The target is a ParB N-terminal domain-containing protein from Actinomycetes, and the sequence used may represent just one domain. Its site combines helix, strand and loop segments, with aromatic and aliphatic side chains alongside charged and polar ones.

Target sequence: MSQREFFQFLAYRWDVTKAQQIAATLPVHRFDPQPWFGWLNAVALNEEHISTVDLDRPIIAVRLREAEGNAMIIDGWHRIARAQREGVTALPIVVLSEDQEYQVRIFGGDKPGKHGS

Starting nanobody (VHH) sequence: QVQLVESGGGLVQAGGSLRLSCAASGRTSSGFIVGWFRQAPGKERDIVAAILLAGGSTYYADSVKGRFTISRDNAKNTVYLQMNSLKPEDTAVYYCNAMDISYDPSNSYTSWGQGTQVTVSS

Computed backbone of the complex, before any changes:
Amino acid sequence: MSQREFFQFLAYRWDVTKAQQIAATLPVHRFDPQPWFGWLNAVALNEEHISTVDLDRPIIAVRLREAEGNAMIIDGWHRIARAQREGVTALPIVVLSEDQEYQVRIFGGDKPGKHGS
Amino acid sequence: QVQLVESGGGLVQAGGSLRLSCAASGRTSSGFIVGWFRQAPGKERDIVAAILLAGGSTYYADSVKGRFTISRDNAKNTVYLQMNSLKPEDTAVYYCNAMDISYDPSNSYTSWGQGTQVTVSS
Repeated sequence: MSQREFFQFLAYRWDVTKAQQIAATLPVHRFDPQPWFGWLNAVALNEEHISTVDLDRPIIAVRLREAEGNAMIIDGWHRIARAQREGVTALPIVVLSEDQEYQVRIFGGDKPGKHGS
Repeated sequence: QVQLVESGGGLVQAGGSLRLSCAASGRTSSGFIVGWFRQAPGKERDIVAAILLAGGSTYYADSVKGRFTISRDNAKNTVYLQMNSLKPEDTAVYYCNAMDISYDPSNSYTSWGQGTQVTVSS
């Protein structure tokens, strides 16, 4: 039985389980995780999880319409942390469109939340 | 592509204040989230504070909470870091950078700027 996963950063929260379902239908790209290493301390990580993650499982990023389509990583921060430790320079990634992002957004921006505004 | 340029560093006594600026140039989009980072001698570059450009939500590292304030002026495309109650352990080169994904091999976010030096004497 899979557990529902969420990602929250600043004033946004996303349904990662739903994002993973959408991502399974999307093309996989590769990206250099190095620019993101400085951001690792801004997200909550489970130290024990870092060494056990599957680096072949694509990172999920979402494009935000209020950021002119710029993307945010909502799943795969432990894989980025492992990449930093192991010197990995390319990881697989899928990118959800602005419409797909809004569908998985729980709250943030112009989408009010049920569990806190 | 956006270029972010840091300024405002200097030498200050412990307990003093400095205000750093992160000015965007080039393209008008500065990304979704802008972060201030610092790199002290012998340490890795680490995040200090971040601000979400839509709605203005902020993040602070525990070591600076209550002393540093990140803010923005969208009319000037500038993000500020107000640093109060400075300590010698705040001595570092400070950098700003935006959170954005590039998976185009010809578009690189791998180079950081030169940063701005902050030196806090005891």

Numbering runs sequentially along each chain and follows no antibody scheme. All structures and binding effects described here are computed, not measured.

Initially, the binder's Ile33, Phe37, Ile47, Ala50 and Met99 gather around target Trp39. Its CDR2 loop lies against target Leu10, while CDR3 reaches target Trp36, Arg63 and Ala71. Each variant is built on and compared with the reference, the best design up to that point.

## Variant 1

Tryptophan in place of Phe32 (CDR1) and asparagine in place of Leu52 (CDR2) are together predicted to be neutral. The larger ring keeps target Leu64 and also reaches Tyr12, Trp14, Ala67 and Met72. Binder Asn52 gives up packing on target Tyr12 but hydrogen-bonds to the Leu10 backbone. These added contacts bring no net gain, and the starting design remains the reference.

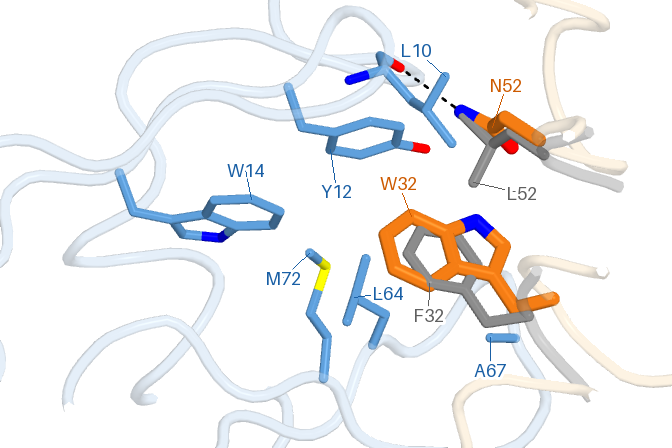
Tryptophan in place of Phe32 and asparagine in place of Leu52 near target Leu10, Tyr12 and Leu64, with old side chains gray, new ones orange and target residues blue. The close-ups each come from a single predicted structure, whose polar contacts are dashed; only those that persist from model to model count as bonds in the text.

## Variant 2

With glutamate in place of Ser29 and Thr58, tyrosine in place of Phe32 and valine in place of Tyr59, predicted binding is essentially unchanged. Binder Tyr32 loses target Leu64, while Val59 moves from target Ala42 to the hydrophobic pair Phe9 and Leu10. Neither glutamate engages the target appreciably, which may be why the charges are tolerated.

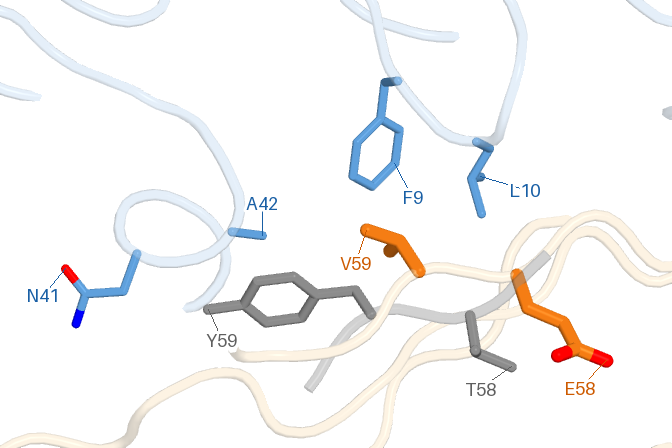
Valine in place of Tyr59 and glutamate in place of Thr58, with target Phe9, Leu10 and Ala42.

## Variant 3

Serine in place of Phe32, tryptophan in place of Asp100, threonine in place of Ser102 and phenylalanine in place of Tyr103 are computed to be neutral overall. Binder Phe103 leaves target Arg63 for the nonpolar strand residues Ile93 and Val95. Binder Trp100 only grazes the target, and Ser32 and Thr102 make no stable contact. A ring at position 32 thus appears dispensable in this setting.

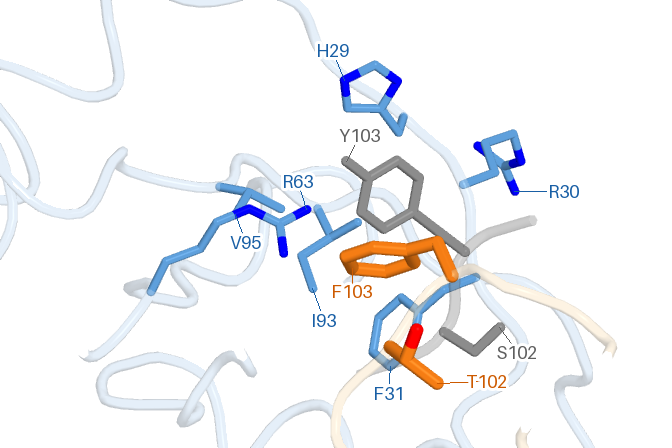
Phenylalanine in place of Tyr103 and threonine in place of Ser102, with target Arg63, Ile93 and Val95.

## Variant 4

Alanine in place of Ser29 and leucine in place of Tyr59 leave the binder about as likely to bind, by the model. Position 29 loses only a marginal contact with target Glu68. Binder Leu59 rests on target Phe9 instead of Ala42, plausibly an even exchange of nonpolar packing.

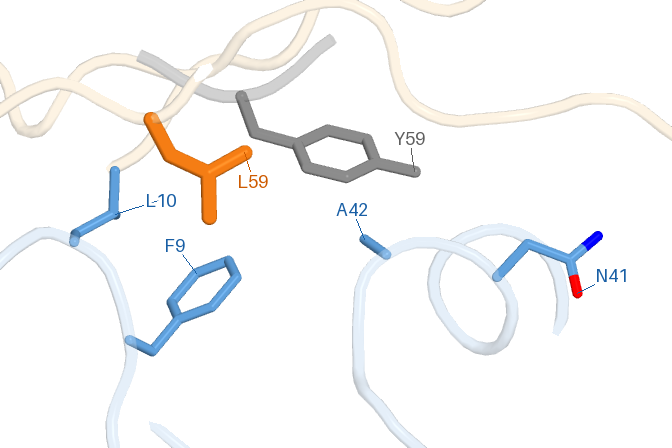
Leucine in place of Tyr59, with target Phe9, Leu10 and Ala42.

## Variant 5

Lysine in place of Gly31, arginine in place of Ala50 and isoleucine in place of Ser57 are predicted to be strongly deleterious. The model finds no reliable binding arrangement. In the reference, binder Ala50 lies against target Trp39 and Ser57 against Leu10, while Gly31 has no stable partner. A long, charged arginine may not fit where a methyl group meets the ring, although the other substitutions could contribute.

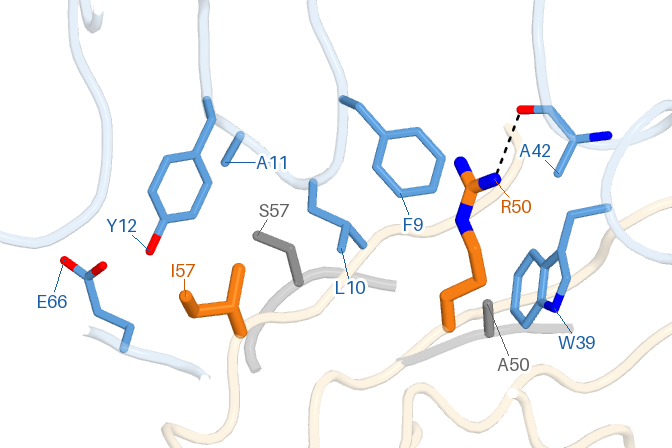
Arginine in place of Ala50 and isoleucine in place of Ser57, with target Leu10, Tyr12 and Trp39.

## Variant 6

Asparagine in place of Ser57 and serine in place of Thr58 have no appreciable computed effect. Binder Asn57 stays against target Leu10 and hydrogen-bonds to its backbone, while position 58 remains peripheral. A compact polar side chain seems compatible with this stretch of target loop.

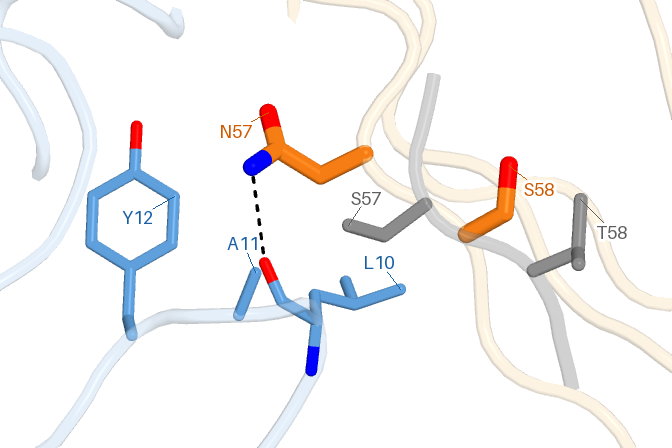
Asparagine in place of Ser57 and serine in place of Thr58, with target Leu10, Ala11 and Tyr12.

## Variant 7

Aspartate in place of Ile33, together with alanine in place of Ser102, is predicted to impair binding severely. No dependable complex emerges. Binder Ile33 had packed among target Phe9, Leu10 and Trp39, whereas Ser102 had no lasting contact. The likelier cause is therefore the aspartate, whose charge would be costly to bury among nonpolar groups.

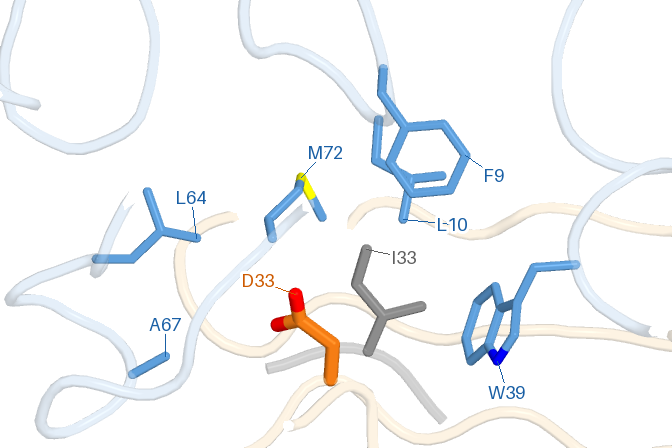
Aspartate in place of Ile33, with target Phe9, Leu10 and Trp39.

## Variant 8

Methionine in place of Gly35, isoleucine in place of Thr58 and arginine in place of Tyr59 are predicted to be neutral. Binder Met35 reaches target Phe9, Trp39 and Ala42, but binder Ile33 and Ile47 both lose Trp39, so the methionine may simply displace existing packing. Binder Ile58 and Arg59 only brush target Leu10.

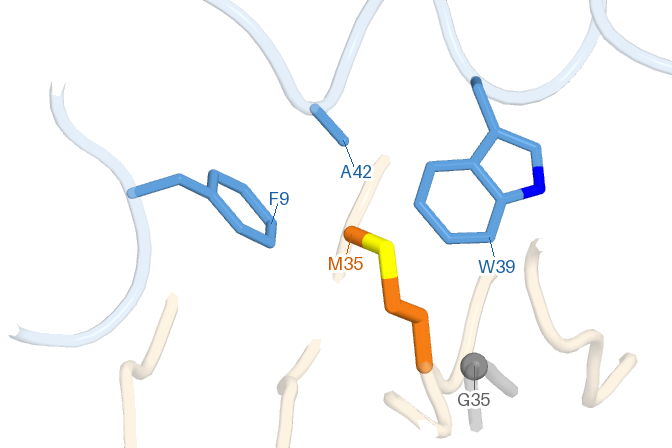
Methionine in place of Gly35, with target Phe9, Trp39 and Ala42.

## Variant 9

With glycine in place of Ser29, serine in place of Ile33 and Asp100, and lysine in place of Leu52, the binder is far less likely to bind, by the model. It cannot be placed with confidence. Binder Ile33 and Leu52 had both covered target Leu10, and Asp100 had rested on target Asn70. No substitution is isolated, but this failure shares with variant 7 a polar residue at position 33.

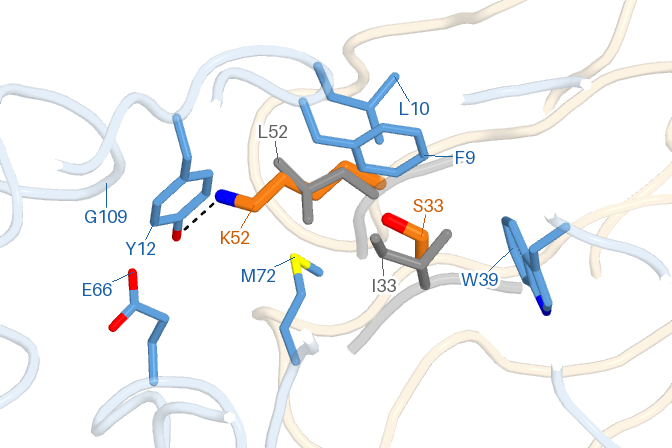
Lysine in place of Leu52 and serine in place of Ile33, with target Phe9, Leu10, Tyr12 and Trp39.

## Variant 10

Valine in place of Phe32 and Met99, with tryptophan in place of Asn97 and Ser102, is computed to be highly unfavorable. The binding mode becomes uncertain. Binder Met99 had spanned target Trp36, Trp39 and Met72, with Asn97 at the edge of Trp39. Valine may be too short for that role, or tryptophan at 97 may crowd the helix; the effects cannot be separated.

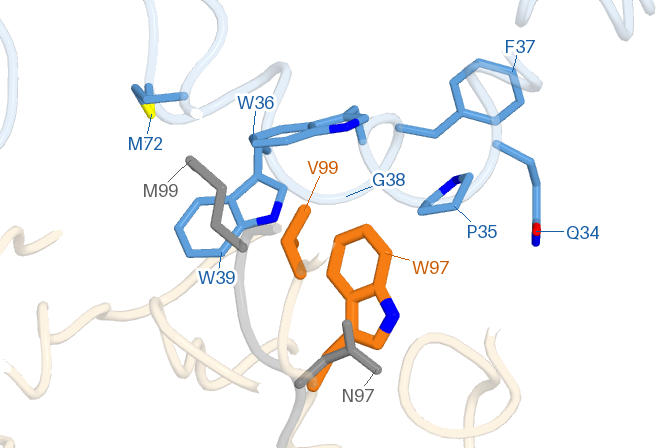
Valine in place of Met99 and tryptophan in place of Asn97, with target Trp36, Trp39 and Met72.

## Variant 11

Isoleucine in place of Gly31, lysine in place of Ala54, glutamate in place of Ile101 and glycine in place of Tyr103 are predicted to be beneficial. The binder shifts on the target. Its Lys54 leaves target Glu66 for Ala67 and Glu68, forming a salt bridge with the latter. Binder Glu101 trades packing on target Trp36 for Asn70 and hydrogen-bonds to the Ala71 backbone. The backbone of binder Gly103 bonds to target Arg63, where tyrosine had only packed, and Ile31 makes no stable contact.

Polar groups seem well matched to this charged loop and its available backbone, though credit belongs to the set. All four substitutions enter the new reference.

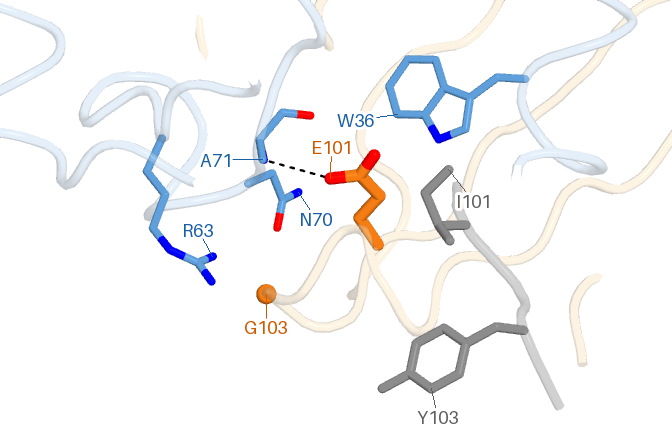
Glutamate in place of Ile101 and glycine in place of Tyr103, with target Arg63, Asn70 and Ala71 and the old binder laid onto the new pose.

## Variant 12

Tryptophan in place of Leu53, serine in place of Gly55 and isoleucine in place of Pro105 are predicted to improve binding. Binder Ile105 keeps target Ala71 and Ile93 and exchanges Val95 for Trp36 and Ile73, a nonpolar patch suited to a branched side chain. Binder Trp53 stays clear of the target and Ser55 scarcely meets it, making the isoleucine the most plausible contributor. Binder Ser57 also gains a hydrogen bond to the target Leu10 backbone. This variant becomes the reference.

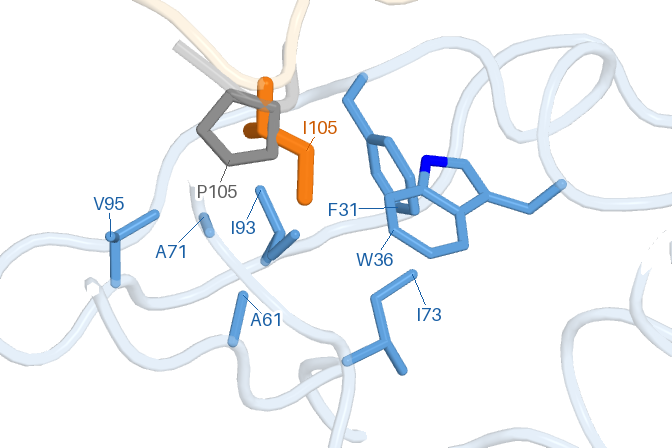
Isoleucine in place of Pro105, with target Trp36, Ala71, Ile73 and Ile93.

## Variant 13

Tryptophan in place of Ser57 and tyrosine in place of Asp104 are computed to be strongly unfavorable. Binder Trp57 loses the hydrogen bond to the target Leu10 backbone and lies against target Gly109, suggesting that the ring is too bulky for serine's spot. Binder Tyr104, like the aspartate, makes only glancing contact, and Ile105 loses target Ile73. The reference stands.

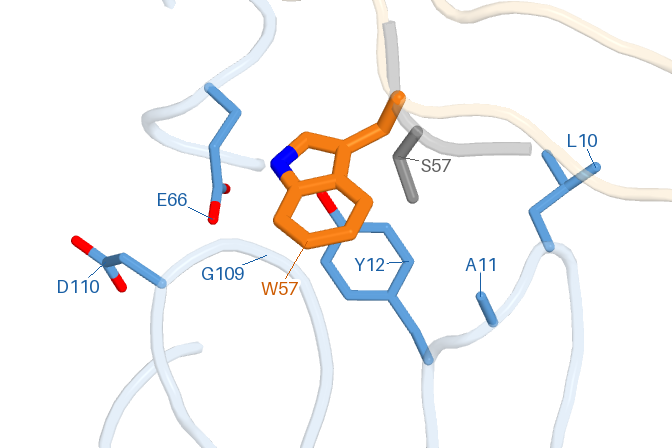
Tryptophan in place of Ser57, with target Leu10, Tyr12 and Gly109.

## Variant 14

Isoleucine in place of Met99 and serine in place of Thr110 make the design more likely to bind, by the model. Binder Ile99 retains target Pro35 and Trp36 and adds Trp39, which methionine no longer packs against in the reference. Binder Ser110 stays on target Pro35 and gains a hydrogen bond to its backbone. Either change may improve the fit to this helix, and both carry forward into the new reference.

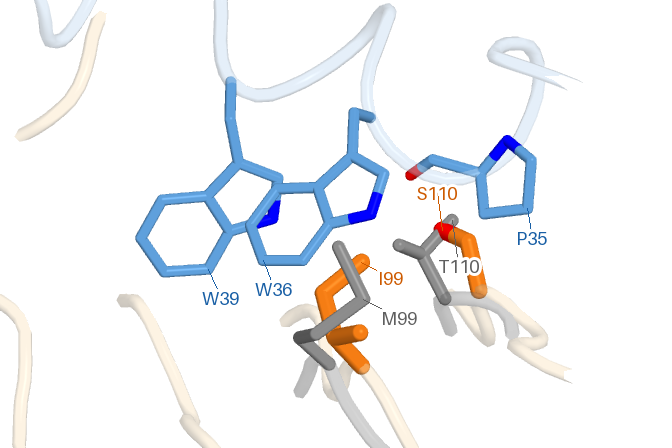
Isoleucine in place of Met99 and serine in place of Thr110, with target Pro35, Trp36 and Trp39.

## Variant 15

Alanine in place of Ile31 and serine in place of Glu101 are predicted to be markedly deleterious. Position 31 remains at the fringe of target Asn70, while binder Ser101 actually extends the hydrogen bonding to target Arg63, Asn70 and Ala71. Elsewhere, binder Lys54 loses its bond to target Asn70, Ile99 loses Pro35, and Ile105 loses Ala71. These losses may matter, but the contacts do not readily explain so large a decline.

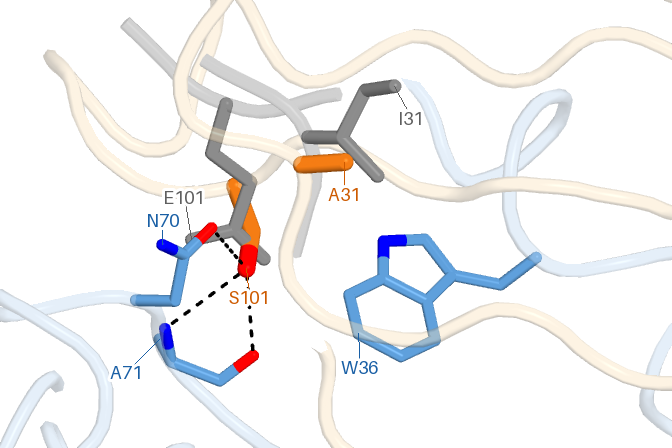
Serine in place of Glu101 and alanine in place of Ile31, with target Trp36, Asn70 and Ala71.

## Variant 16

Threonine in place of Lys54 and methionine in place of Tyr109 are predicted to be neutral. Binder Thr54 gives up the salt bridge to target Glu68 and the bond to Asn70, but hydrogen-bonds to the Glu66 backbone. Position 109 still only skims target Pro35. The salt bridge therefore appears replaceable, and the reference is retained.

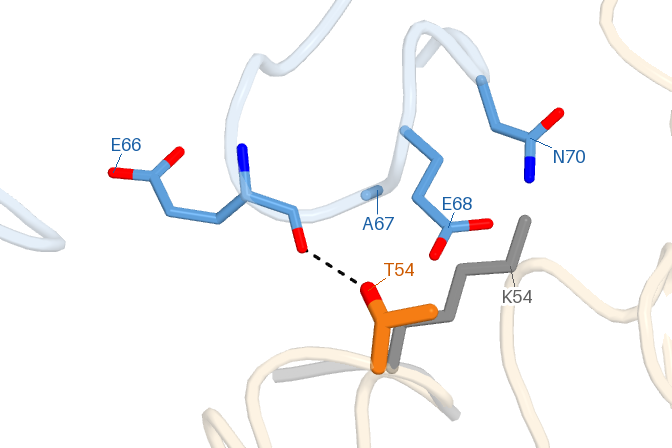
Threonine in place of Lys54, with target Glu66, Glu68 and Asn70.

## Variant 17

Tyrosine in place of Phe32 and Ser57, with tryptophan in place of Ile99, is predicted to impair binding greatly. Binder Tyr32 hydrogen-bonds to the target Ala71 backbone but loses the nonpolar Trp36, Leu64 and Met72. Binder Tyr57 forfeits the bond to target Leu10, and Trp99 keeps only Trp39 of its helical partners. The binder shifts, and its framework loses its hydrogen bonds to target Asn41. The added bulk probably prevents the earlier fit.

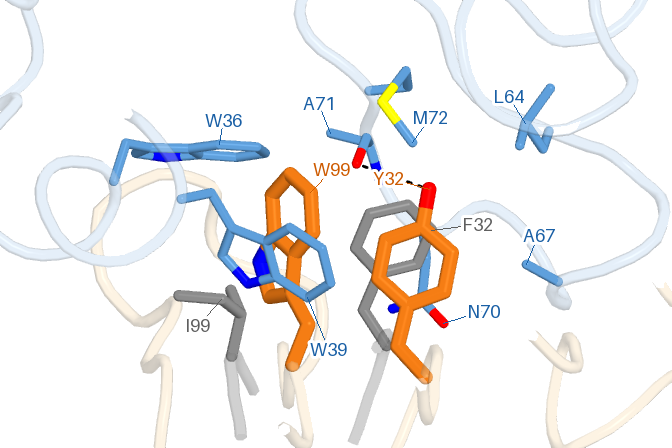
Tyrosine in place of Phe32 and tryptophan in place of Ile99, with target Trp36, Trp39, Leu64 and Met72.

## Variant 18

Serine in place of Gly35 and Asn97, with threonine in place of Ser57, is computed to be unfavorable. Binder Ser97 loses the hydrogen bond and packing that asparagine makes with target Trp39, while position 35 still only grazes that ring. Binder Thr57 no longer bonds to the target Leu10 backbone, and Ser110 loses its bond to Pro35. Even conservative substitutions can apparently disturb these polar contacts, and none is kept.

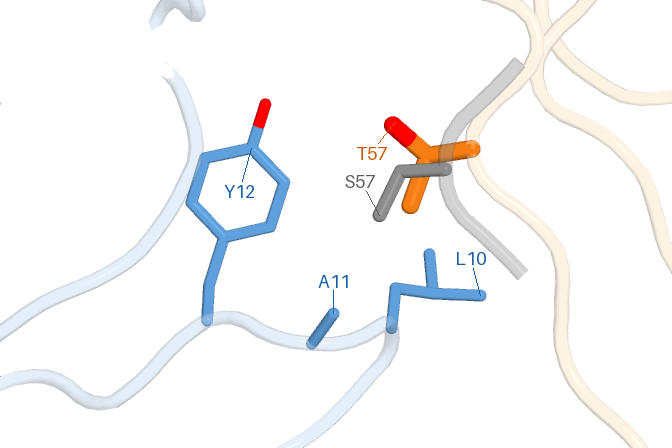
Threonine in place of Ser57, with target Leu10, Ala11 and Tyr12.

## Final design and target preferences

Variant 14, which also carries the substitutions of variants 11 and 12, is the best design. It is predicted to be far more likely to bind than the starting nanobody, and its interface is modelled with confidence.

Final sequence: QVQLVESGGGLVQAGGSLRLSCAASGRTSSIFIVGWFRQAPGKERDIVAAILWKSGSTYYADSVKGRFTISRDNAKNTVYLQMNSLKPEDTAVYYCNAIDESGDISNSYSSWGQGTQVTVSS

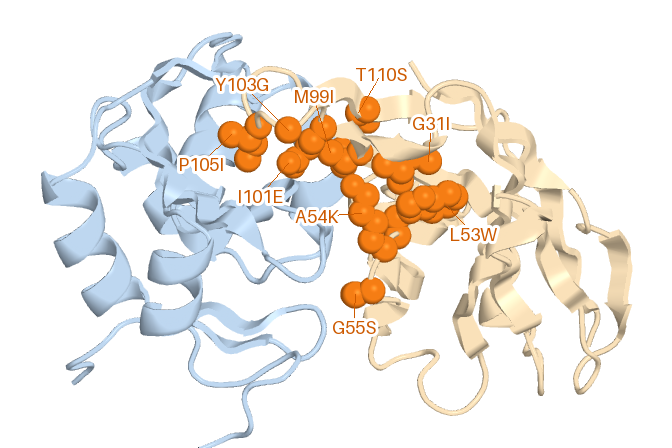
The whole final complex, with the target pale blue, the binder pale orange and the side chains that differ from the start as orange spheres.

The predictions favor a hydrophobic core around target Trp36 and Trp39, formed by binder Phe32, Ile33, Phe37, Ile47, Ala50 and Ile99, and extended by Ile105 toward target Ile73 and Ile93. Position 33 appears to need a nonpolar side chain, 50 a small one, and 99 a medium-sized one such as isoleucine. Position 32 is tolerant early on, but its phenylalanine packs broadly in the final arrangement.

Around this core, they favor polar residues that reach the target: a compact hydrogen-bonding side chain at 57 for the Leu10 backbone, asparagine at 97 for Trp39, glutamate at 101 for the Ala71 backbone, and serine at 110 for the Pro35 backbone. Glycine at 103 bonds to target Arg63 through its own backbone, and lysine or threonine at 54 suits the acidic loop. Binder positions 58 and 59 accept varied chemistry.

Since the substitutions were made in groups, the cautions are inferences. The predictions argue against polar residues at 33, a large charged residue at 50, aromatic or beta-branched residues at 57, valine or tryptophan at 99, and serine at 101. Extra contacts alone do not reliably improve predicted binding, particularly when existing ones are lost in exchange.